# Side-chain replacements in a minibinder against a septum formation-related protein

The surface covered by the binder lay across the β-strands of an actinomycete septum formation-related domain-containing protein. Aromatic and aliphatic side chains lined these strands, while the surrounding loops and helices supplied acidic residues and exposed backbone groups.

Target sequence: MKNIMARRVLAAGFAIAAATTLAACGEDEPTRDADNKITESGEARADAIEVGDCVNEPDGTEFTSVSAVPCDESHDYEIIHEFELDGDEYDEDAIFTQAEETCVDEFETFAGISYDESVLDWDVFYPNDVAWDSGDHSAKCIIFDTEGPVEGSLEGAAR

Starting design, a three-helix minibinder of 75 residues: MSEWEAQFLALSILFRILEKEREGMSVAERKERLRELFEEFREALREELKRSPPGERREVYLRVYERFRRRAEAQ

The two are predicted to dock like this:
């Protein structure tokens, strides 16, 4: 069946992380200006990435951070929205349903074109059950171009 | 590695697989194909977890991840 009732399946939400995140923070962190925009590239933990930030995929085979870069430089992904997930219990299907509704709406507002009409795509980063149980109920919507990295924010790109 | 870094890495790997397959695809077809690759990844993970003792979740994730990484690097 080609109509992909496509659950708009999220990026692989799995927990490989047994890594301790202590002490690794701070090595060459990105520099931000007074408007909180990144002006010099750096390594950032995922929980330090904010709405409006642009990131590149990790380089190499061992990752403890992502590469955060100024959005006017080449980047793979842009964080466009952050929101709190509803629910008392960790329920991945319910999380994905909330994320799809929220991120598709935020995509349209941000890019100036509906998802179905756009050449751009979206995804969501959300906590696993361990992070959820420790109080992390936040999710982040991202936008990207399936053709590859872009230069410049995709805000208002209408393509 | 945090959950985000793992999700980010998986997305990147599936995108590389798509890049090898996309000849002749429209934009809509590429977006749909990426969703299908995510389903393949999640199904592979679900199947491996069913066959493994609970204490081996990290090893399961690494095996599935490596399978897809090799596919992304294949000719």
């Amino acid at each position: 069946m080609k109509n992909i009732m496509a659950r708009r399946v999220l990026a692989a939400g799995f927990a490989i992380a047994a890594a301790t995140t202590l002490a690794a923070c701070g090595e060459d962190e990105p520099t931000r200006d007074a408007d909180n925009k990144i002006t010099e590239s750096g390594e950032a933990r995922a929980d330090a990435i904010e709405v409006g930030d642009c990131v590149n995929e990790p380089d190499g085979t061992e990752f403890t951070s992502v590469s955060a870069v100024p959005c006017d430089e080449s980047h793979d992904y842009e964080i466009i929205h952050e929101f709190e997930l509803d629910g008392d219990e960790y329920d991945e299907d319910a999380i994905f349903t909330q994320a799809e509704e929220t991120c598709v709406d935020e995509f349209e507002t941000f890019a100036g074109i509906s998802y179905d009409e756009s050449v751009l795509d979206w995804d969501v980063f959300y906590p696993n059950d361990v992070a959820w149980d420790s109080g992390d109920h936040s999710a982040k919507c991202i936008i990207f171009d399936t053709e590859g990295p872009v230069e410049g924010s995709l805000e208002g790109a209408a393509r | 590695m945090s959950e985000w870094e793992a999700q980010f890495l998986a997305l990147s790997i599936l995108f590389r697989i798509l890049e090898k397959e996309r000849e002749g695809m429209s934009v809509a077809e590429r977006k749909e194909r990426l969703r299908e690759l995510f389903e393949e990844f999640r199904e592979a993970l679900r199947e491996e977890l069913k066959r493994s003792p609970p204490g081996e979740r990290r090893e399961v994730y690494l095996r599935v991840y490596e399978r897809f990484r090799r596919r992304a690097e294949a000719q």

All structures and outcomes here were computed by prediction, and none was measured in an experiment. Each candidate was made from, and compared with, the best design so far, called the baseline.

## Tyrosine in place of Gln7

Gln7, in the binder's first helix, lay against target Phe125 and hydrogen-bonded to the backbone of target Tyr126. With tyrosine, predicted binding was far weaker, and the baseline was kept. No reliable binding arrangement emerged. The bulky ring probably could not reproduce the amide's hydrogen bond.

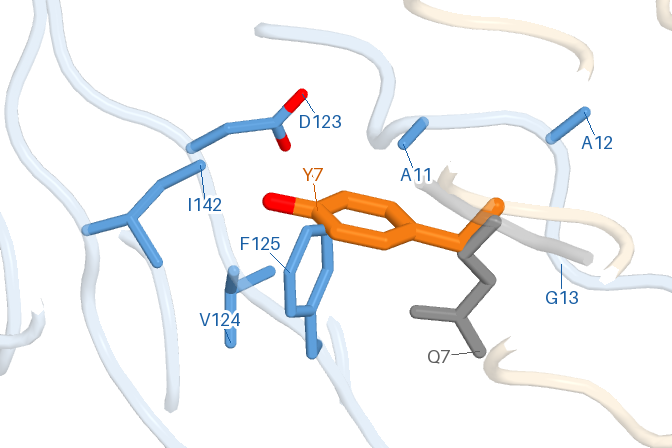
Tyrosine (orange) in place of Gln7 (gray), overlaid on the baseline pose, with target residues including Val124 and Phe125 in blue. Throughout, dashed lines are the polar contacts of just the one model drawn; the text follows the consensus of the predictions, so the two can differ.

## Tyrosine in place of Arg22

Further along that helix, Arg22 formed a salt bridge with Glu147 in a target loop. The tyrosine candidate scored far below the baseline and was dropped. Its placement was uncertain, but a neutral ring would be expected to forfeit the charge pair.

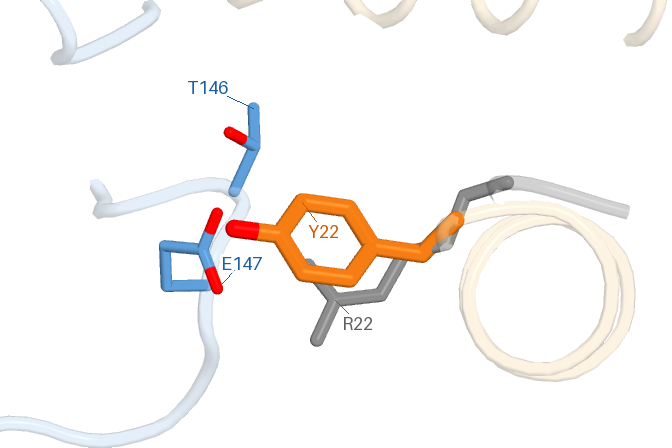
Tyrosine in place of Arg22, overlaid on the baseline pose near target Thr146 and Glu147.

## Valine in place of Phe41

Phe41, in the binder's second helix, had no persistent contact with the target. Valine was predicted to be neutral and was not adopted. It made no lasting contact either, which probably explained the tolerance.

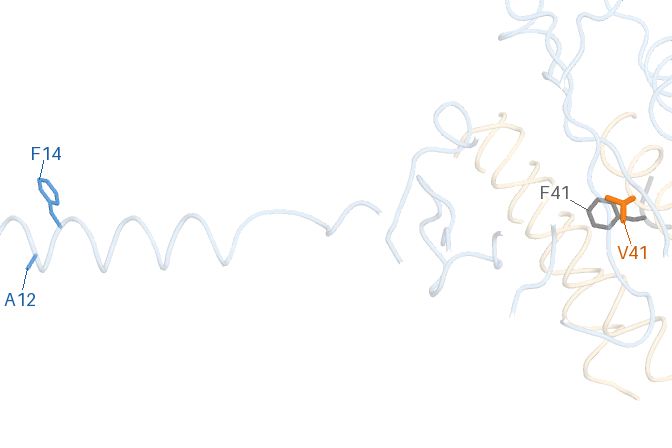
Valine in place of Phe41, with target Ala12 and Phe14.

## Glutamate in place of Trp4 and alanine in place of Phe15

In the binder's first helix, Trp4 touched target Ala46, Ile49, Phe125 and Lys140, while Phe15 met target Phe144, Thr146 and Gly148. The calculation strongly disfavored the double replacement, and the baseline stood. No dependable complex was modelled. Loss of hydrophobic packing was the likely cause, although the two effects could not be separated.

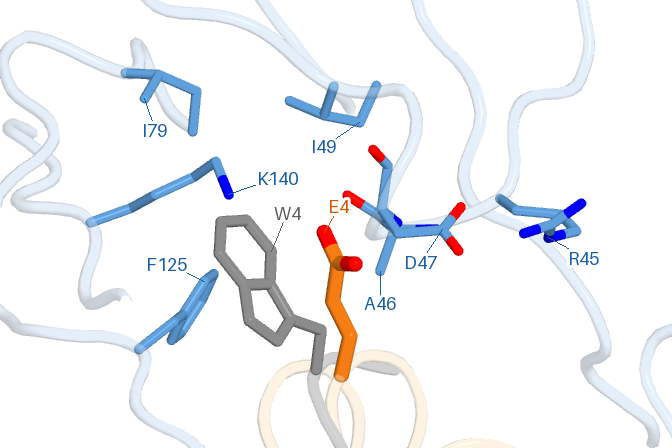
Glutamate in place of Trp4, overlaid on the baseline pose among target Ala46, Ile49, Phe125 and Lys140.

## Isoleucine in place of Gln7

This candidate also removed the glutamine that met target Phe125 and the Tyr126 backbone. Isoleucine was expected to reduce affinity sharply and was discarded. The binder could not be positioned reliably. As with tyrosine, the result suggested that hydrophobic bulk was no substitute for the amide.

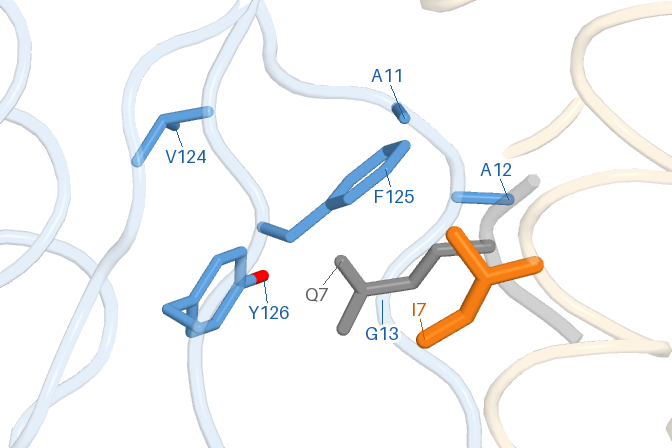
Isoleucine in place of Gln7, overlaid on the baseline pose beside target Phe125 and Tyr126.

## Isoleucine in place of Met1

The binder's terminal Met1 rested against target Phe63. Isoleucine scored about level with the baseline, which was retained. It had no stable target contact, the pose shifted, and binder Arg16 lost its salt bridge to target Glu57. Neither interaction therefore appeared essential.

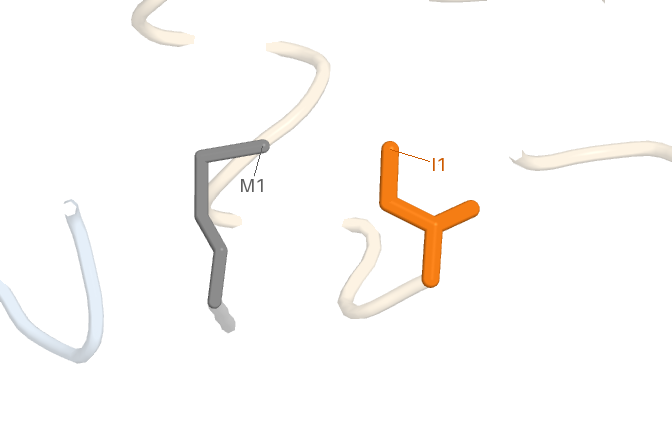
Isoleucine in place of Met1, with the old binder overlaid on the new pose and no target residue close enough to draw.

## Leucine in place of Arg22

Leucine removed the charge through which binder Arg22 paired with target Glu147. It was predicted to be highly deleterious, so arginine stayed. The binding geometry was unresolved, but two uncharged replacements now pointed to a need for positive charge here.

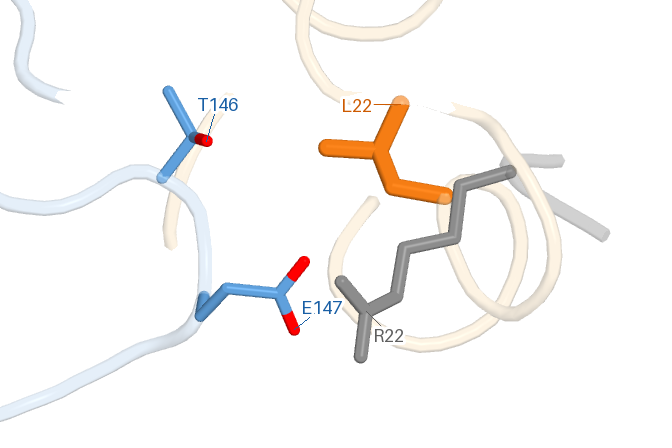
Leucine in place of Arg22, overlaid on the baseline pose near target Thr146 and Glu147.

## Isoleucine in place of Phe8

Phe8, in the binder's first helix, sat among target Val55, Val66, Tyr77 and Phe125. Predicted binding was stronger with isoleucine, and this candidate became the baseline. Ile8 exchanged target Val55 for Glu57 and kept the other partners. Binder Glu5 and Arg22 gained hydrogen bonds to the backbones of target Ala46 and Thr146, respectively. The smaller hydrophobic side chain may have let the helix settle more closely.

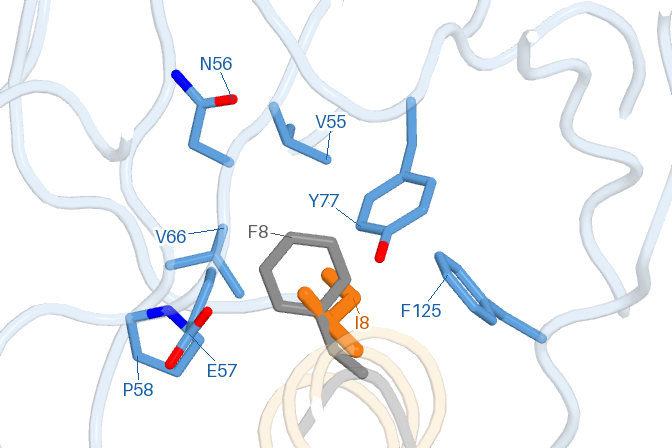
Isoleucine in place of Phe8, among target Val55, Glu57, Val66, Tyr77 and Phe125.

## Leucine in place of Ser12

One turn further on, binder Ser12 touched target Glu57 and hydrogen-bonded to target Tyr77 through both side chain and backbone. Leucine scored far below the baseline and was rejected. It contacted target Glu57, Asp76 and Tyr77 without those bonds, while binder Glu5 and Phe38 parted from target Val66 and Phe96, respectively. Its bulk probably crowded a tight polar site.

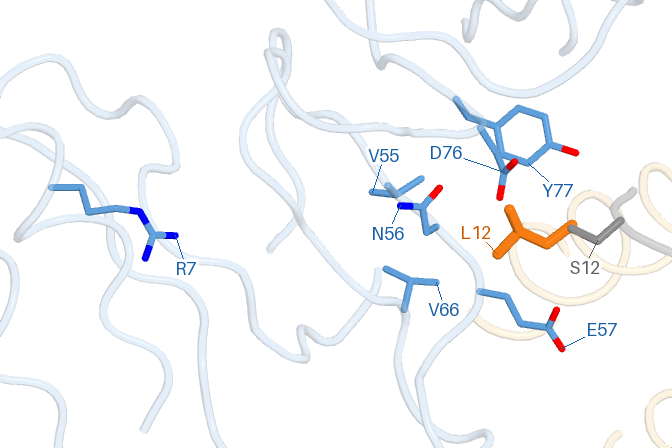
Leucine in place of Ser12, beside target Glu57, Asp76 and Tyr77.

## Methionine in place of Glu3 and tyrosine in place of Lys20

Within the binder's first helix, Glu3 lay against target Pro127 and Asn128, whereas Lys20 had no regular target partner. Predicted binding became much weaker, and neither replacement was kept. No trustworthy pose was obtained, and the earlier contacts did not establish which change was responsible.

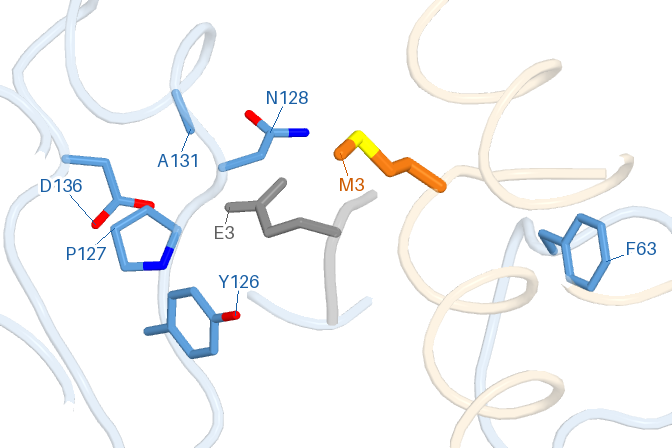
Methionine in place of Glu3, overlaid on the baseline pose near target Pro127 and Asn128.

## Lysine in place of Phe38 and leucine in place of Tyr65

Phe38 in the binder's second helix touched target Phe96, and Tyr65 in its third touched target Phe63. The calculation favored the pair, and both entered the baseline. Lys38 formed a salt bridge with target Asp123 and Leu65 kept the Phe63 contact, although binder Arg57 and Arg58 lost bridges to target Asp129 and Glu62, respectively. The new charge pair may have helped, but it was not tested alone.

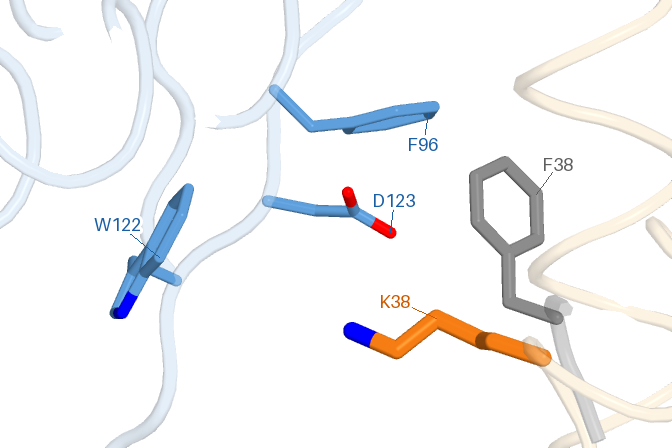
Lysine in place of Phe38, with target Phe96, Trp122 and Asp123.

## Asparagine in place of Glu5

Early in the binder's first helix, Glu5 hydrogen-bonded to the backbone of target Ala46 and lay along target Phe63 to Val66. Predicted binding was essentially unchanged, and glutamate remained. The shorter asparagine reached only Phe63 to Ser65. Gains elsewhere, including a hydrogen bond from binder Lys38 to the target Trp122 backbone, may have offset the losses.

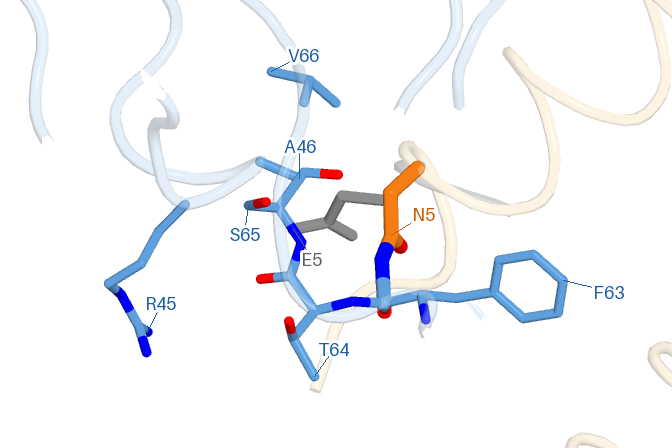
Asparagine in place of Glu5, near target Ala46 and Phe63 to Val66.

## Valine in place of Arg30 and arginine in place of Lys38

In the binder's second helix, Arg30 and Lys38 formed salt bridges with target Glu147 and Asp123, respectively. Together the replacements were expected to enhance affinity, and both were carried forward. Val30 touched target Thr146, Arg38 preserved the Asp123 bridge, and binder Arg58 again paired with target Glu62. Binder Arg22 may have sufficed as a partner for Glu147, but neither replacement could be credited individually.

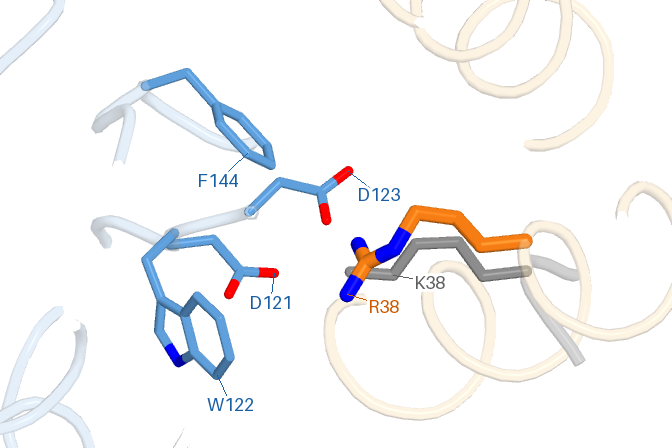
Arginine in place of Lys38, with target Asp121, Trp122, Asp123 and Phe144.

## Leucine in place of Lys31 and asparagine in place of Arg58

Lys31, in the binder's second helix, hydrogen-bonded to the backbones of target Tyr115, Ser118 and Leu120, while Arg58 in the third paired with target Glu62. The candidate scored far below the baseline and was set aside. Its docking was indeterminate. Leucine's side chain cannot donate hydrogen bonds to backbone carbonyls, which offered one explanation, though removing Arg58 may also have contributed.

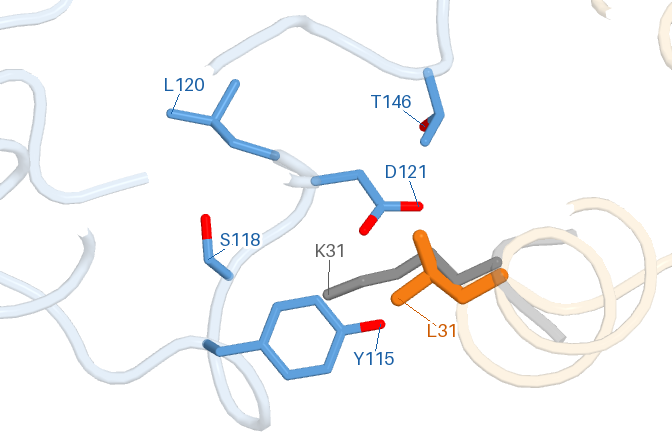
Leucine in place of Lys31, overlaid on the baseline pose near target Tyr115, Ser118 and Leu120.

## Methionine in place of Phe15

Binder Phe15 lay against target Phe144 and Thr146. Methionine was predicted to be beneficial and joined the baseline. Its partners were the same, so the contacts did not explain the gain, although a flexible chain may have fitted them better.

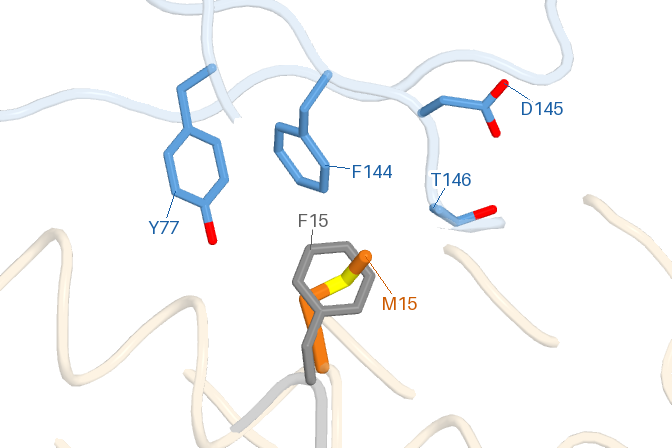
Methionine in place of Phe15, beside target Phe144 and Thr146.

## Lysine in place of Arg22

Binder Arg22 engaged both target Glu147 and the Thr146 backbone. Lysine was predicted to be neutral, leaving the baseline unchanged. It kept the salt bridge but lost the hydrogen bond. Set against tyrosine and leucine, this implied that charge mattered most.

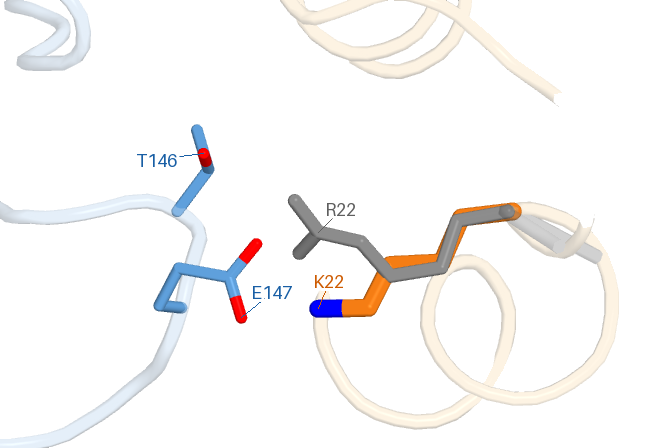
Lysine in place of Arg22, with target Thr146 and Glu147.

## Isoleucine in place of Leu9

Leu9, in the binder's first helix, touched Pro58 in a target loop. The calculation showed no clear preference, and leucine stayed. Isoleucine reached both Pro58 and target Phe63, and the similar size and hydrophobicity of the isomers probably made them interchangeable.

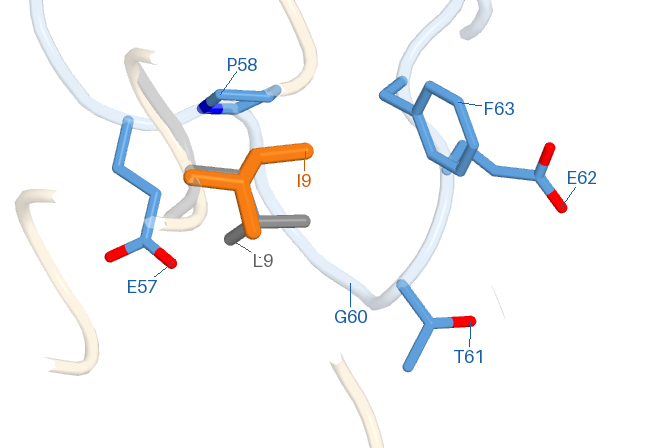
Isoleucine in place of Leu9, near target Pro58 and Phe63.

## Methionine in place of Val27

Early in the binder's second helix, Val27 met target Val119. Methionine scored about the same and was not retained. It kept that partner, suggesting room for a longer side chain, and added contacts from binder Met1 and Arg22 brought no evident benefit.

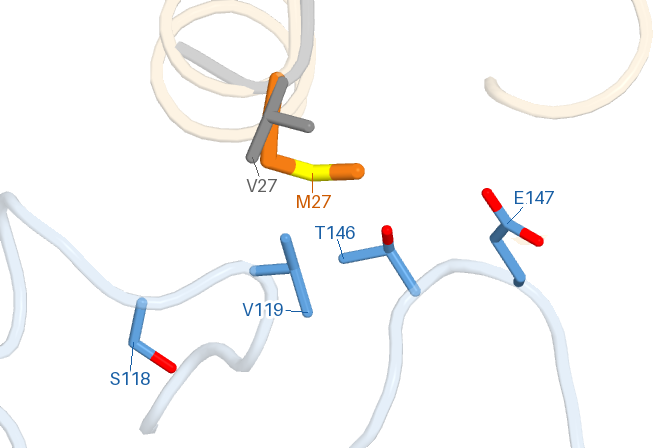
Methionine in place of Val27, near target Ser118 and Val119.

## The resulting design and the target's preferences

The best design combined Ile8, Met15, Val30, Arg38 and Leu65, and its predicted binding was far stronger than that of the start.

Final sequence: MSEWEAQILALSILMRILEKEREGMSVAEVKERLRELREEFREALREELKRSPPGERREVYLRVLERFRRRAEAQ

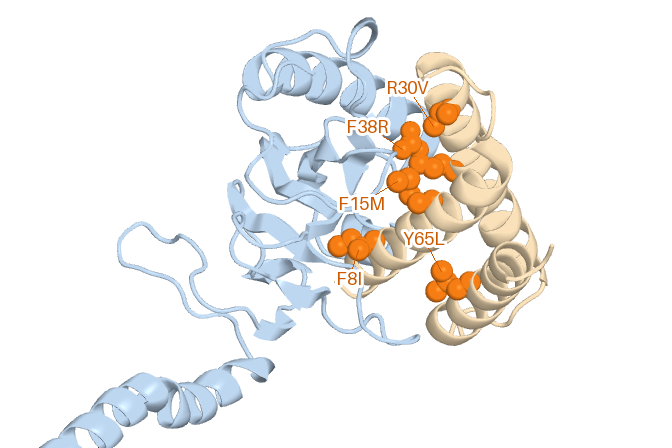
The final complex, with the target pale blue, the binder pale orange and side chains differing from the start as orange spheres.

The predictions favored a hydrophobic binder face of moderate bulk, with isoleucine at position 8 against target Val66, Tyr77 and Phe125, and methionine at 15 against target Phe144. Beside these, they favored glutamine at 7 for the target Tyr126 backbone, a small polar serine at 12 for target Tyr77, and a positive charge at 22 for target Glu147. Support for binder Trp4, Lys31 and a basic residue at 38 facing target Asp123 was less direct, coming only from paired replacements.

Binder positions 1, 5, 9, 27 and 41 tolerated the replacements tried. The calculation disfavored hydrophobic or aromatic side chains at 7 and 22, added bulk at 12, and the paired replacements that removed Trp4 with Phe15, Glu3 with Lys20, or Lys31 with Arg58.